Interviewer: The target is a bacterial SnoaL-like domain-containing protein: MSSSEAALALGRTFHQALVSADWSGIRALLHDDATWTLPGDNTISGTADGADAVVERAQRIASYGLDFKLLHLLVSRENLALSLHNTARREDVVLDEHLATVCRLRDGKIASIETYLSDVPGMNAFFV

The starting nanobody, numbered sequentially along its chain, is: EVQLVESGGGLVQAGGSLRLSCVASGIDISNHFIAWYRQPPGNERDWVATILRSIIVYADSVKGRFTVSRDNAKNTLYLQMNSLEPEDTATYYCWDYFGDIWGQGTLVTVSS

Modelled complex:
């Protein structure tokens, strides 16, 4: 019924698809022209343009062995934000990132994703 | 025309089990984003569970007790409810996210 209930359902499902590495599930939630922007200068930064590129980036991020802990889901109008605590360990480097991923929705699917990072240098050091 | 029809509700004693059905027409349930919601008497609707393809997510209050499953040949979604508590008393609805279509609901009453 309400658009906020719909956005919350989408957010829960998006997070579970990441945790499960269910890439077809991620793709089903995206518009064909969806975009994803991440700050930094690393292997996963910049703008991914199009749903296939967005899924590929999600796959690349997951390939580093991240634990994706969902802390909060926030909904306002046509925006859905995920507050996440992402952690990973590579022998000599630890990722410990608190971030917000803000999705704009259009017709119930994700049209754009913008991620806000707490430790851009740490992201650059980890994603090589 | 898209329709969702819930059934299987009734009166059950605490600790008991029920299986709810949601029969869909006008859509292929295997490719749709479907959720179970419930509305306790006098309260707002609460989310229960979501299914998209193989992804199933449960509300904390029902984890371990409720299970969602799907029969694609019958175009039907199920909610298996075990270890029912009086707090589970509600009208249960299925909802198609993409179409914003609700069923009419099926009442579950759990007596203590």
């Amino acid at each position: 019924m309400s658009s906020s209930e719909a956005a919350l359902a989408l957010g829960r499902t998006f997070h579970q698809a990441l945790v499960s590495a269910d890439w077809s599930g991620i793709r089903a939630l995206l518009h064909d022209d969806a975009t994803w922007t991440l700050p930094g200068d690393n292997t996963i930064s910049g703008t991914a343009d199009g749903a296939d590129a967005v899924v590929e980036r999600a796959q690349r991020i997951a390939s580093y062995g991240l634990d994706f802990k969902l802390l909060h889901l926030l909904v306002s109008r046509e925006n859905l934000a995920l507050s996440l605590h992402n952690t990973a360990r590579r022998e000599d480097v630890v990722l410990d990132e608190h971030l917000a991923t803000v999705c704009r929705l259009r017709d119930g699917k994700i049209a754009s994703i913008e991620t806000y990072l707490s430790d851009v240098p740490g992201m650059n050091a980890f994603f090589v | 025309e898209v329709q969702l029809v819930e059934s299987g509700g009734g009166l059950v004693q605490a600790g008991g089990s029920l299986r709810l059905s949601c029969v869909a027409s006008g859509i292929d349930i295997s490719n749709h984003f479907i959720a179970w919601y419930r509305q306790p008497p006098g309260n707002e609707r609460d989310w229960v569970a979501t299914i998209l393809r193989s992804i199933i997510v449960y509300a904390d209050s029902v984890k371990g007790r409720f299970t969602v499953s799907r029969d694609n040949a019958k175009n039907t979604l199920y909610l298996q409810m075990n270890s029912l508590e009086p707090e589970d008393t509600a009208t249960y609805y299925c909802w198609d996210y993409f179409g914003d279509i609700w069923g009419q609901g099926t009442l579950v009453t759990v007596s203590s």

Designer: All structures and binding effects here are inferred by computation, not measured.

Interviewer: What does V57W do in the binder's CDR2?

Designer: Computed binding goes down sharply. Val57 rests against the target's helical Arg12 and Gln16, whereas the tryptophan variant cannot be placed reliably. The large ring may not fit there.

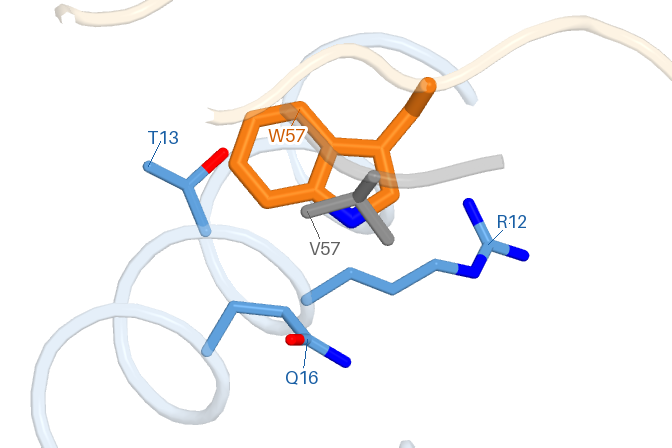
V57W near target Arg12, Thr13 and Gln16, with the old side chain gray, the new one orange and target residues blue. Throughout, dashed lines are the polar contacts of just the one model drawn; only those that persist from model to model count as bonds in the text.

Interviewer: What about L52T in CDR2 with Y97D in CDR3?

Designer: The pair is predicted to be strongly deleterious. Leu52 covers the target's Thr13, Ala28 and Leu29, while Tyr97 meets its Ala6 and Leu10 and hydrogen-bonds to its Gly108 backbone. The variant has no dependable placement. Smaller, polar replacements may suit these largely nonpolar surfaces poorly.

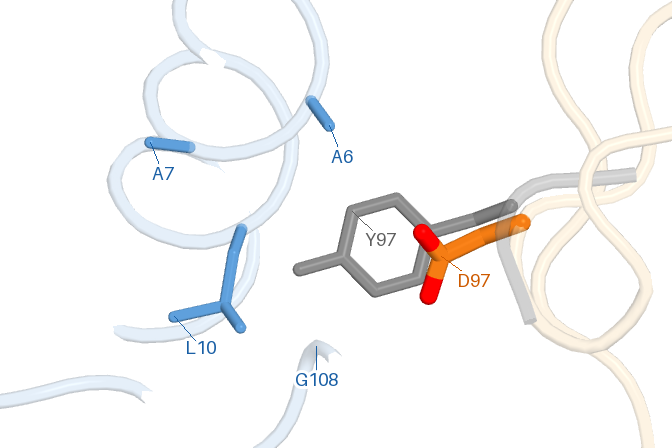
Y97D, laid onto the earlier pose, near target Ala6, Leu10 and Gly108.

Interviewer: And I55N with V57S?

Designer: Computed binding goes down. Ile55 lies among the target's Thr13, Gln16, Ala17, Asp22 and Gly25, with Val57 alongside. The variant's position is uncertain. Losing both branched side chains may cost too much packing, though neither edit is isolated.

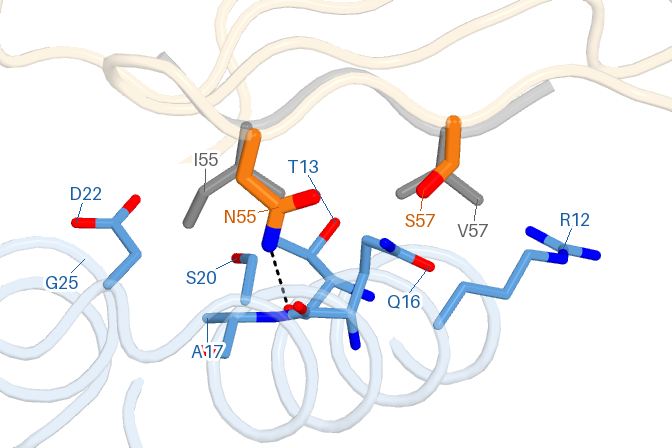
I55N and V57S near target Arg12, Gln16, Ala17 and Asp22.

Interviewer: How does F33L in CDR1 fare with I56K in CDR2?

Designer: This candidate is predicted to be beneficial and becomes the running best. Phe33 spans the target's Ala9, Leu10, Thr13 and Leu29, while Leu33 keeps only Thr13. Binder position 56 just grazes target Gln16 with either residue. The contacts do not explain the gain, and either edit could be responsible.

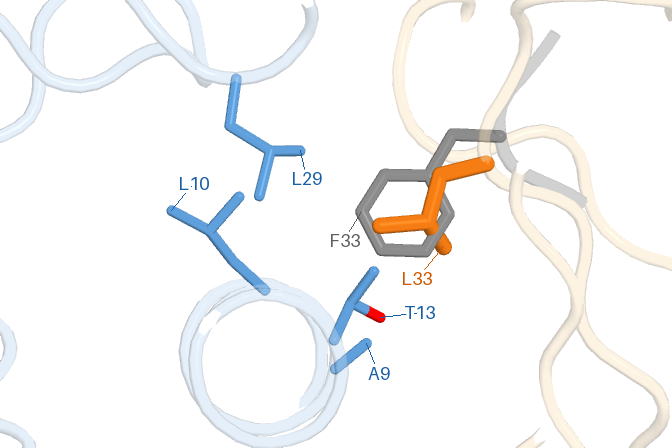
F33L near target Ala9, Leu10, Thr13 and Leu29.

Interviewer: What follows from R53I and V57T, both in CDR2?

Designer: Computed binding goes down relative to the new running best. Ile53 touches the target's Ser24 as Arg53 does. Thr57 retains target Gln16 but loses Arg12, so swapping a methyl for a hydroxyl may weaken packing, although R53I could also contribute.

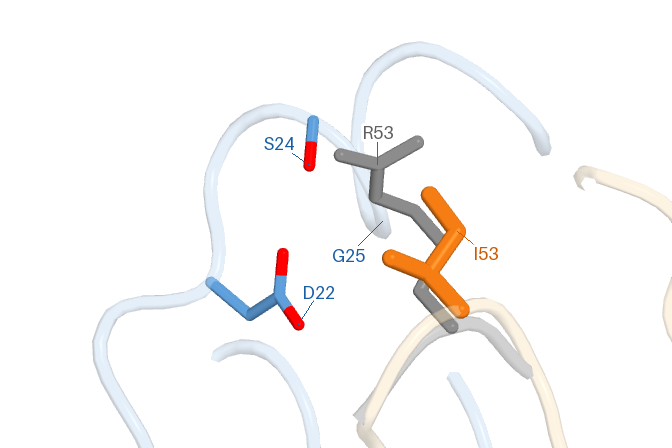
R53I near target Asp22, Ser24 and Gly25.

Interviewer: What does Y97P do?

Designer: It is predicted to be deleterious. Pro97 keeps the target's Ala6 but gives up Leu10 and Gly108. The binder's Tyr37 and Trp95 gain target Glu5, yet its Leu52, Arg53 and Phe98 lose target Gly25, Ser24 and Lys109, respectively. Proline's backbone constraint may shift the loop and the binder's seating.

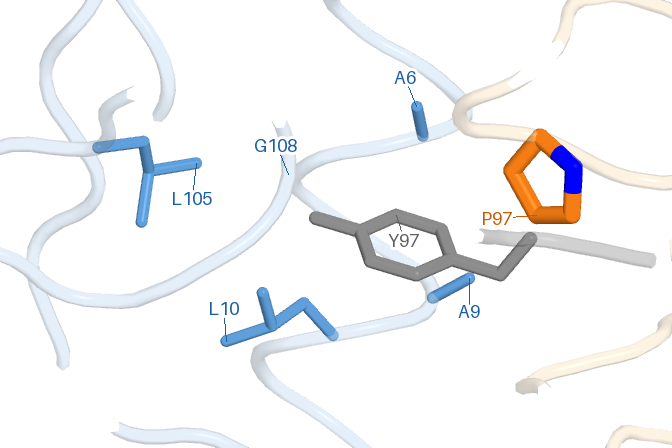
Y97P near target Ala6, Leu10 and Gly108.

Interviewer: And L33S?

Designer: Computed binding goes down steeply, and the model cannot settle on a placement. Serine is probably too small and polar to replace Leu33 against the target's Thr13.

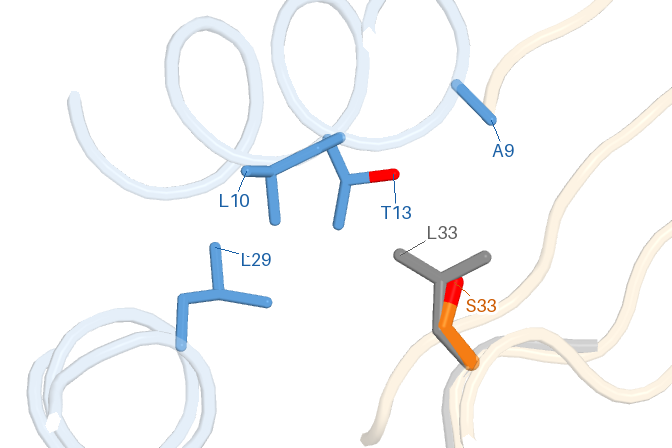
L33S, laid onto the earlier pose, near target Leu10, Thr13 and Leu29.

Interviewer: What happens with L33P and Y97R together?

Designer: The prediction is that they are deleterious. The binder moves from its contacts around target Thr13 and Gly108 into a different pose. Pro33 now meets the target's Thr43 and Val128. Arg97 lies against its Tyr64 and hydrogen-bonds to its Val128 backbone, but approaches its Arg90, where like charges may repel.

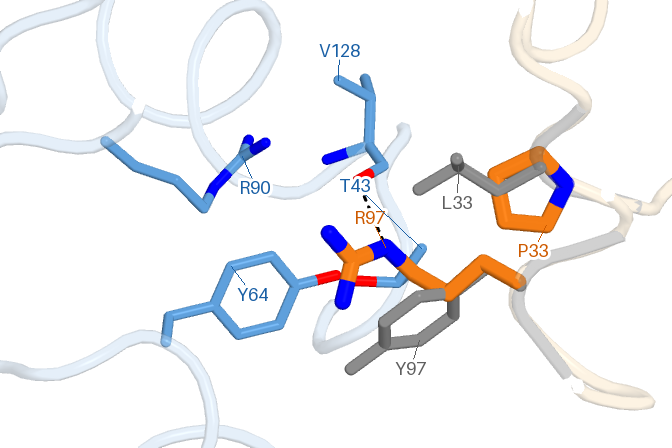
Y97R and L33P near target Thr43, Tyr64, Arg90 and Val128, with the old binder laid onto the new pose.

Interviewer: How about Y97F with D100T, both in CDR3?

Designer: Computed binding goes down a long way, with no trustworthy pose. Phenylalanine lacks the hydroxyl that Tyr97 can offer the target's Gly108 backbone. Asp100 only brushes target Met1, but might support the loop's shape. The cause remains unresolved.

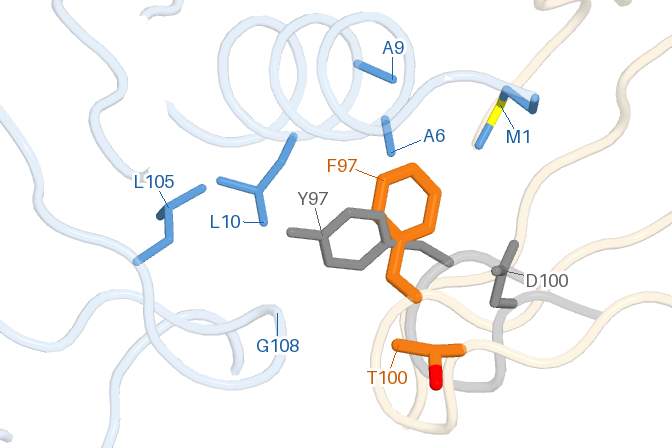
Y97F and D100T near target Met1, Ala6, Leu10 and Gly108.

Interviewer: What does F98P do in that loop?

Designer: It is predicted to be highly deleterious. Phe98 leans on Lys109 in a target strand, while the proline variant's placement is unclear. Removing the aromatic ring and restricting the backbone could both matter.

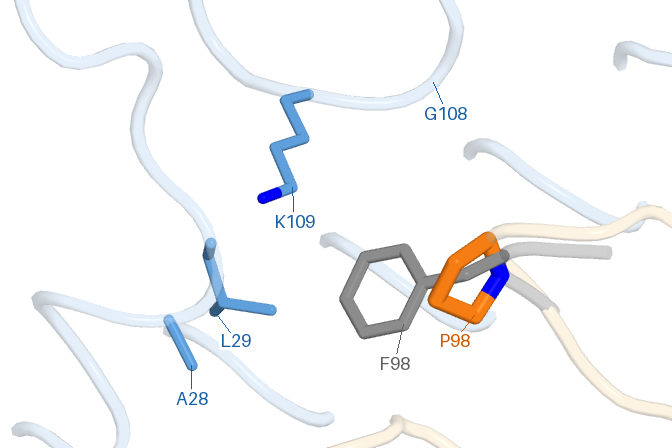
F98P near target Leu29, Gly108 and Lys109.

Interviewer: And L33Y?

Designer: Computed binding goes down heavily, and no credible pose emerges. Leu33 sits against the target's Thr13. Phenylalanine can be placed here in the starting design, so tyrosine's extra hydroxyl may add crowding or be buried without a partner.

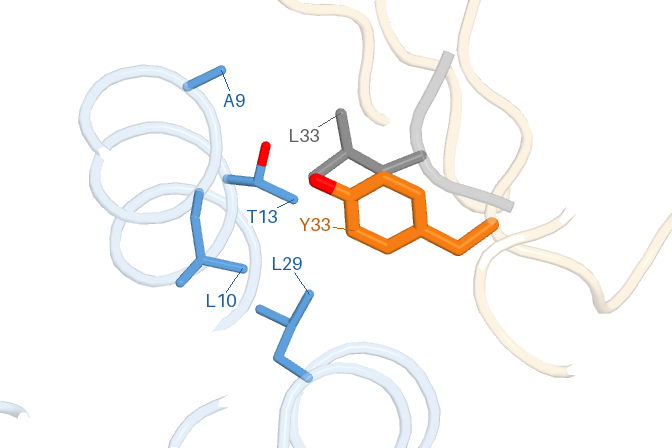
L33Y near target Ala9, Leu10, Thr13 and Leu29.

Interviewer: What comes of S54R in CDR2 with F98W?

Designer: Computed binding goes up, making this the running best. Trp98 keeps the target's Lys109, adds contact with Gly108 and hydrogen-bonds to that glycine's backbone, plausibly through the ring NH that phenylalanine lacks. Arg54 only skims target Asp22, losing Ser54's hydrogen bond, and binder Leu52 and Arg53 lose target Gly25 and Ser24. The contacts point toward tryptophan, but the edits are not separated.

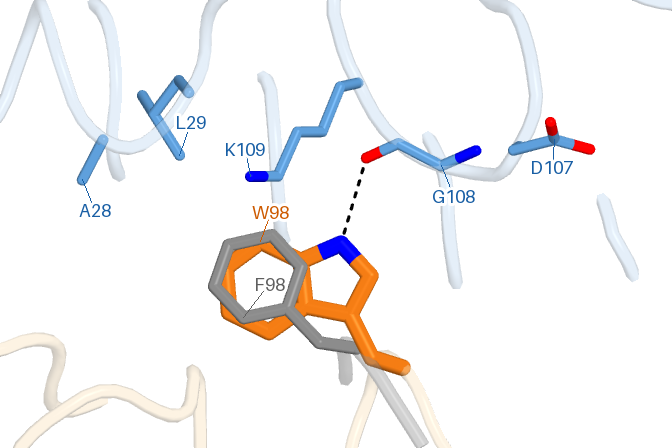
F98W near target Leu29, Gly108 and Lys109.

Interviewer: What about Y97L on that background?

Designer: It is predicted to be beneficial and joins the running best. Leu97 keeps the target's Ala6 while giving up Leu10 and Gly108, including the hydrogen bond, so that bond is dispensable here. Binder Tyr37 gains a hydrogen bond to target Glu5, and binder Trp95 loses target Ala9. With Trp98 already holding Gly108, leucine may allow better seating without proline's backbone constraint.

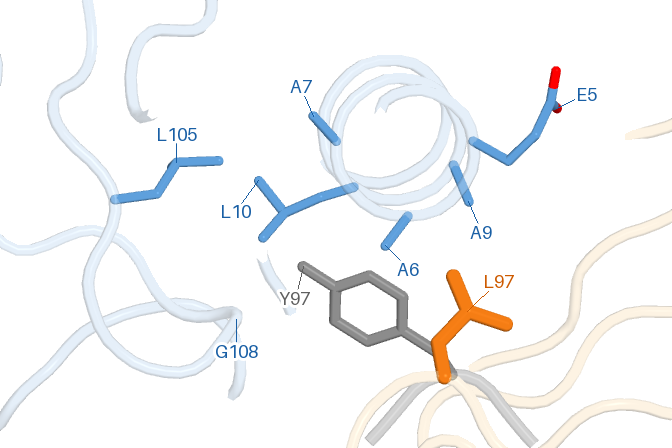
Y97L near target Glu5, Ala6, Leu10 and Gly108.

Interviewer: What do L33F and W98F do together?

Designer: Computed binding goes down greatly. Phe33 adds the target's Ala9 and Leu29 to the Leu10 and Thr13 that Leu33 now touches. Phe98 keeps target Lys109 but loses Leu29 and Gly108, hydrogen bond included. Elsewhere, binder Arg45 gains target Met1, and binder Ile55 loses target Gly25. Broader contact at position 33 does not rescue the pair, though the blame cannot be divided.

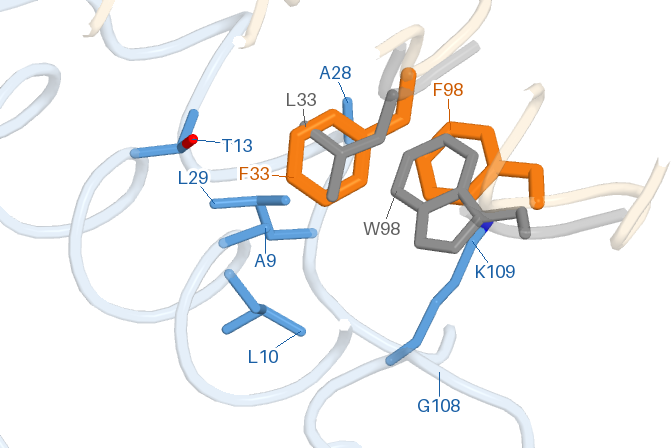
W98F and L33F near target Thr13, Leu29, Gly108 and Lys109.

Interviewer: How does I55T fare?

Designer: Computed binding goes up, and the edit enters the running best. Thr55 keeps the target's Gln16 and Ala17, drops Thr13 and Gly25, and hydrogen-bonds to Asp22 through both side chain and backbone. Binder Leu52 and Arg53 gain target Gly25, and binder Arg54 hydrogen-bonds to the target's Ala21 backbone, although Arg53 loses a hydrogen bond to target Ser24. Threonine probably suits this spot by keeping isoleucine's branching while offering a hydroxyl to the carboxylate.

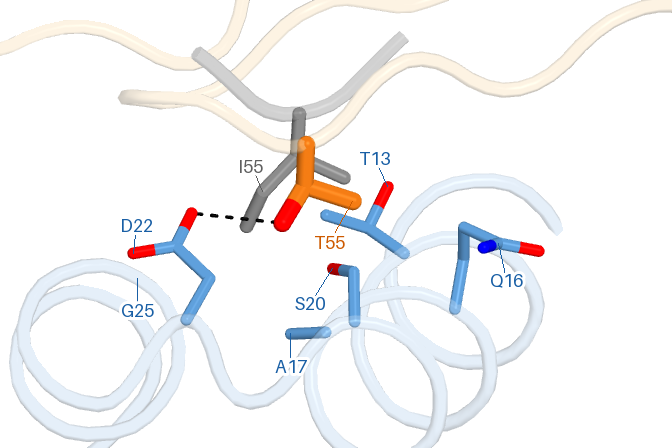
I55T near target Gln16, Ala17 and Asp22.

Interviewer: And L52I with K56R?

Designer: That candidate is predicted to be deleterious, so the running best stands. Ile52 keeps the target's Thr13 and Ala28 but loses Gly25 and Leu29. Arg56, like Lys56, hardly reaches target Gln16. Isoleucine's earlier branch may shorten its reach, though K56R is not ruled out.

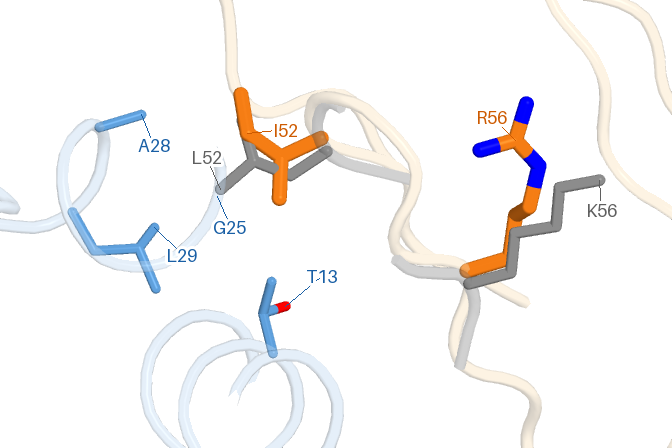
L52I and K56R near target Thr13, Gly25, Ala28 and Leu29.

Interviewer: Which design is best overall?

Designer: It carries F33L, S54R, I55T, I56K, Y97L and F98W. Its computed binding is far above the start's, and its interface is confidently predicted.

Its sequence is: EVQLVESGGGLVQAGGSLRLSCVASGIDISNHLIAWYRQPPGNERDWVATILRRTKVYADSVKGRFTVSRDNAKNTLYLQMNSLEPEDTATYYCWDLWGDIWGQGTLVTVSS

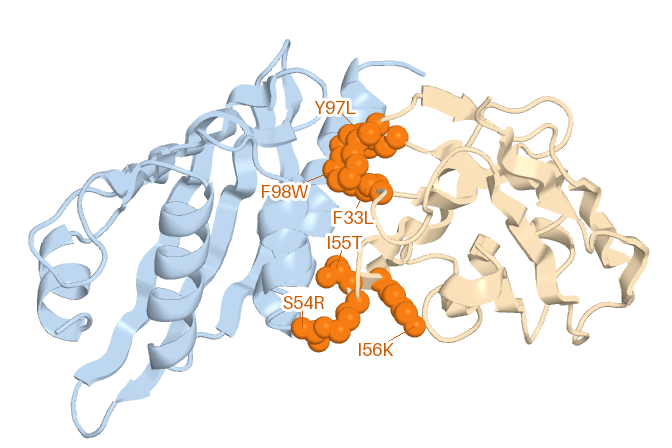
The final complex, with the target pale blue, the binder pale orange and side chains that differ from the start as orange spheres.

Interviewer: What does this target want from a binder?

Designer: The predictions favor nonpolar side chains of the right shape against its helices: Leu33 at target Thr13, Leu52 reaching target Ala28 and Leu29, Val57 at target Arg12 and Gln16, and Leu97 at target Ala6. The binder's Trp47, Trp95 and Trp102 add packing, and its Tyr37 hydrogen-bonds to target Glu5, though none of those is varied.

At the target's loops, they favor polar partners. Binder Thr55 hydrogen-bonds to target Asp22, with which binder Arg54 forms a salt bridge in the final model. Binder Trp98 combines a broad ring against target Ala28, Leu29 and Lys109 with a hydrogen bond to the Gly108 backbone.

They disfavor serine or tyrosine at binder position 33, tryptophan at 57, and proline at 97 or 98. Charged residues at 97 and polar ones at 52 or 57 also look unfavorable, but only on the evidence of paired edits.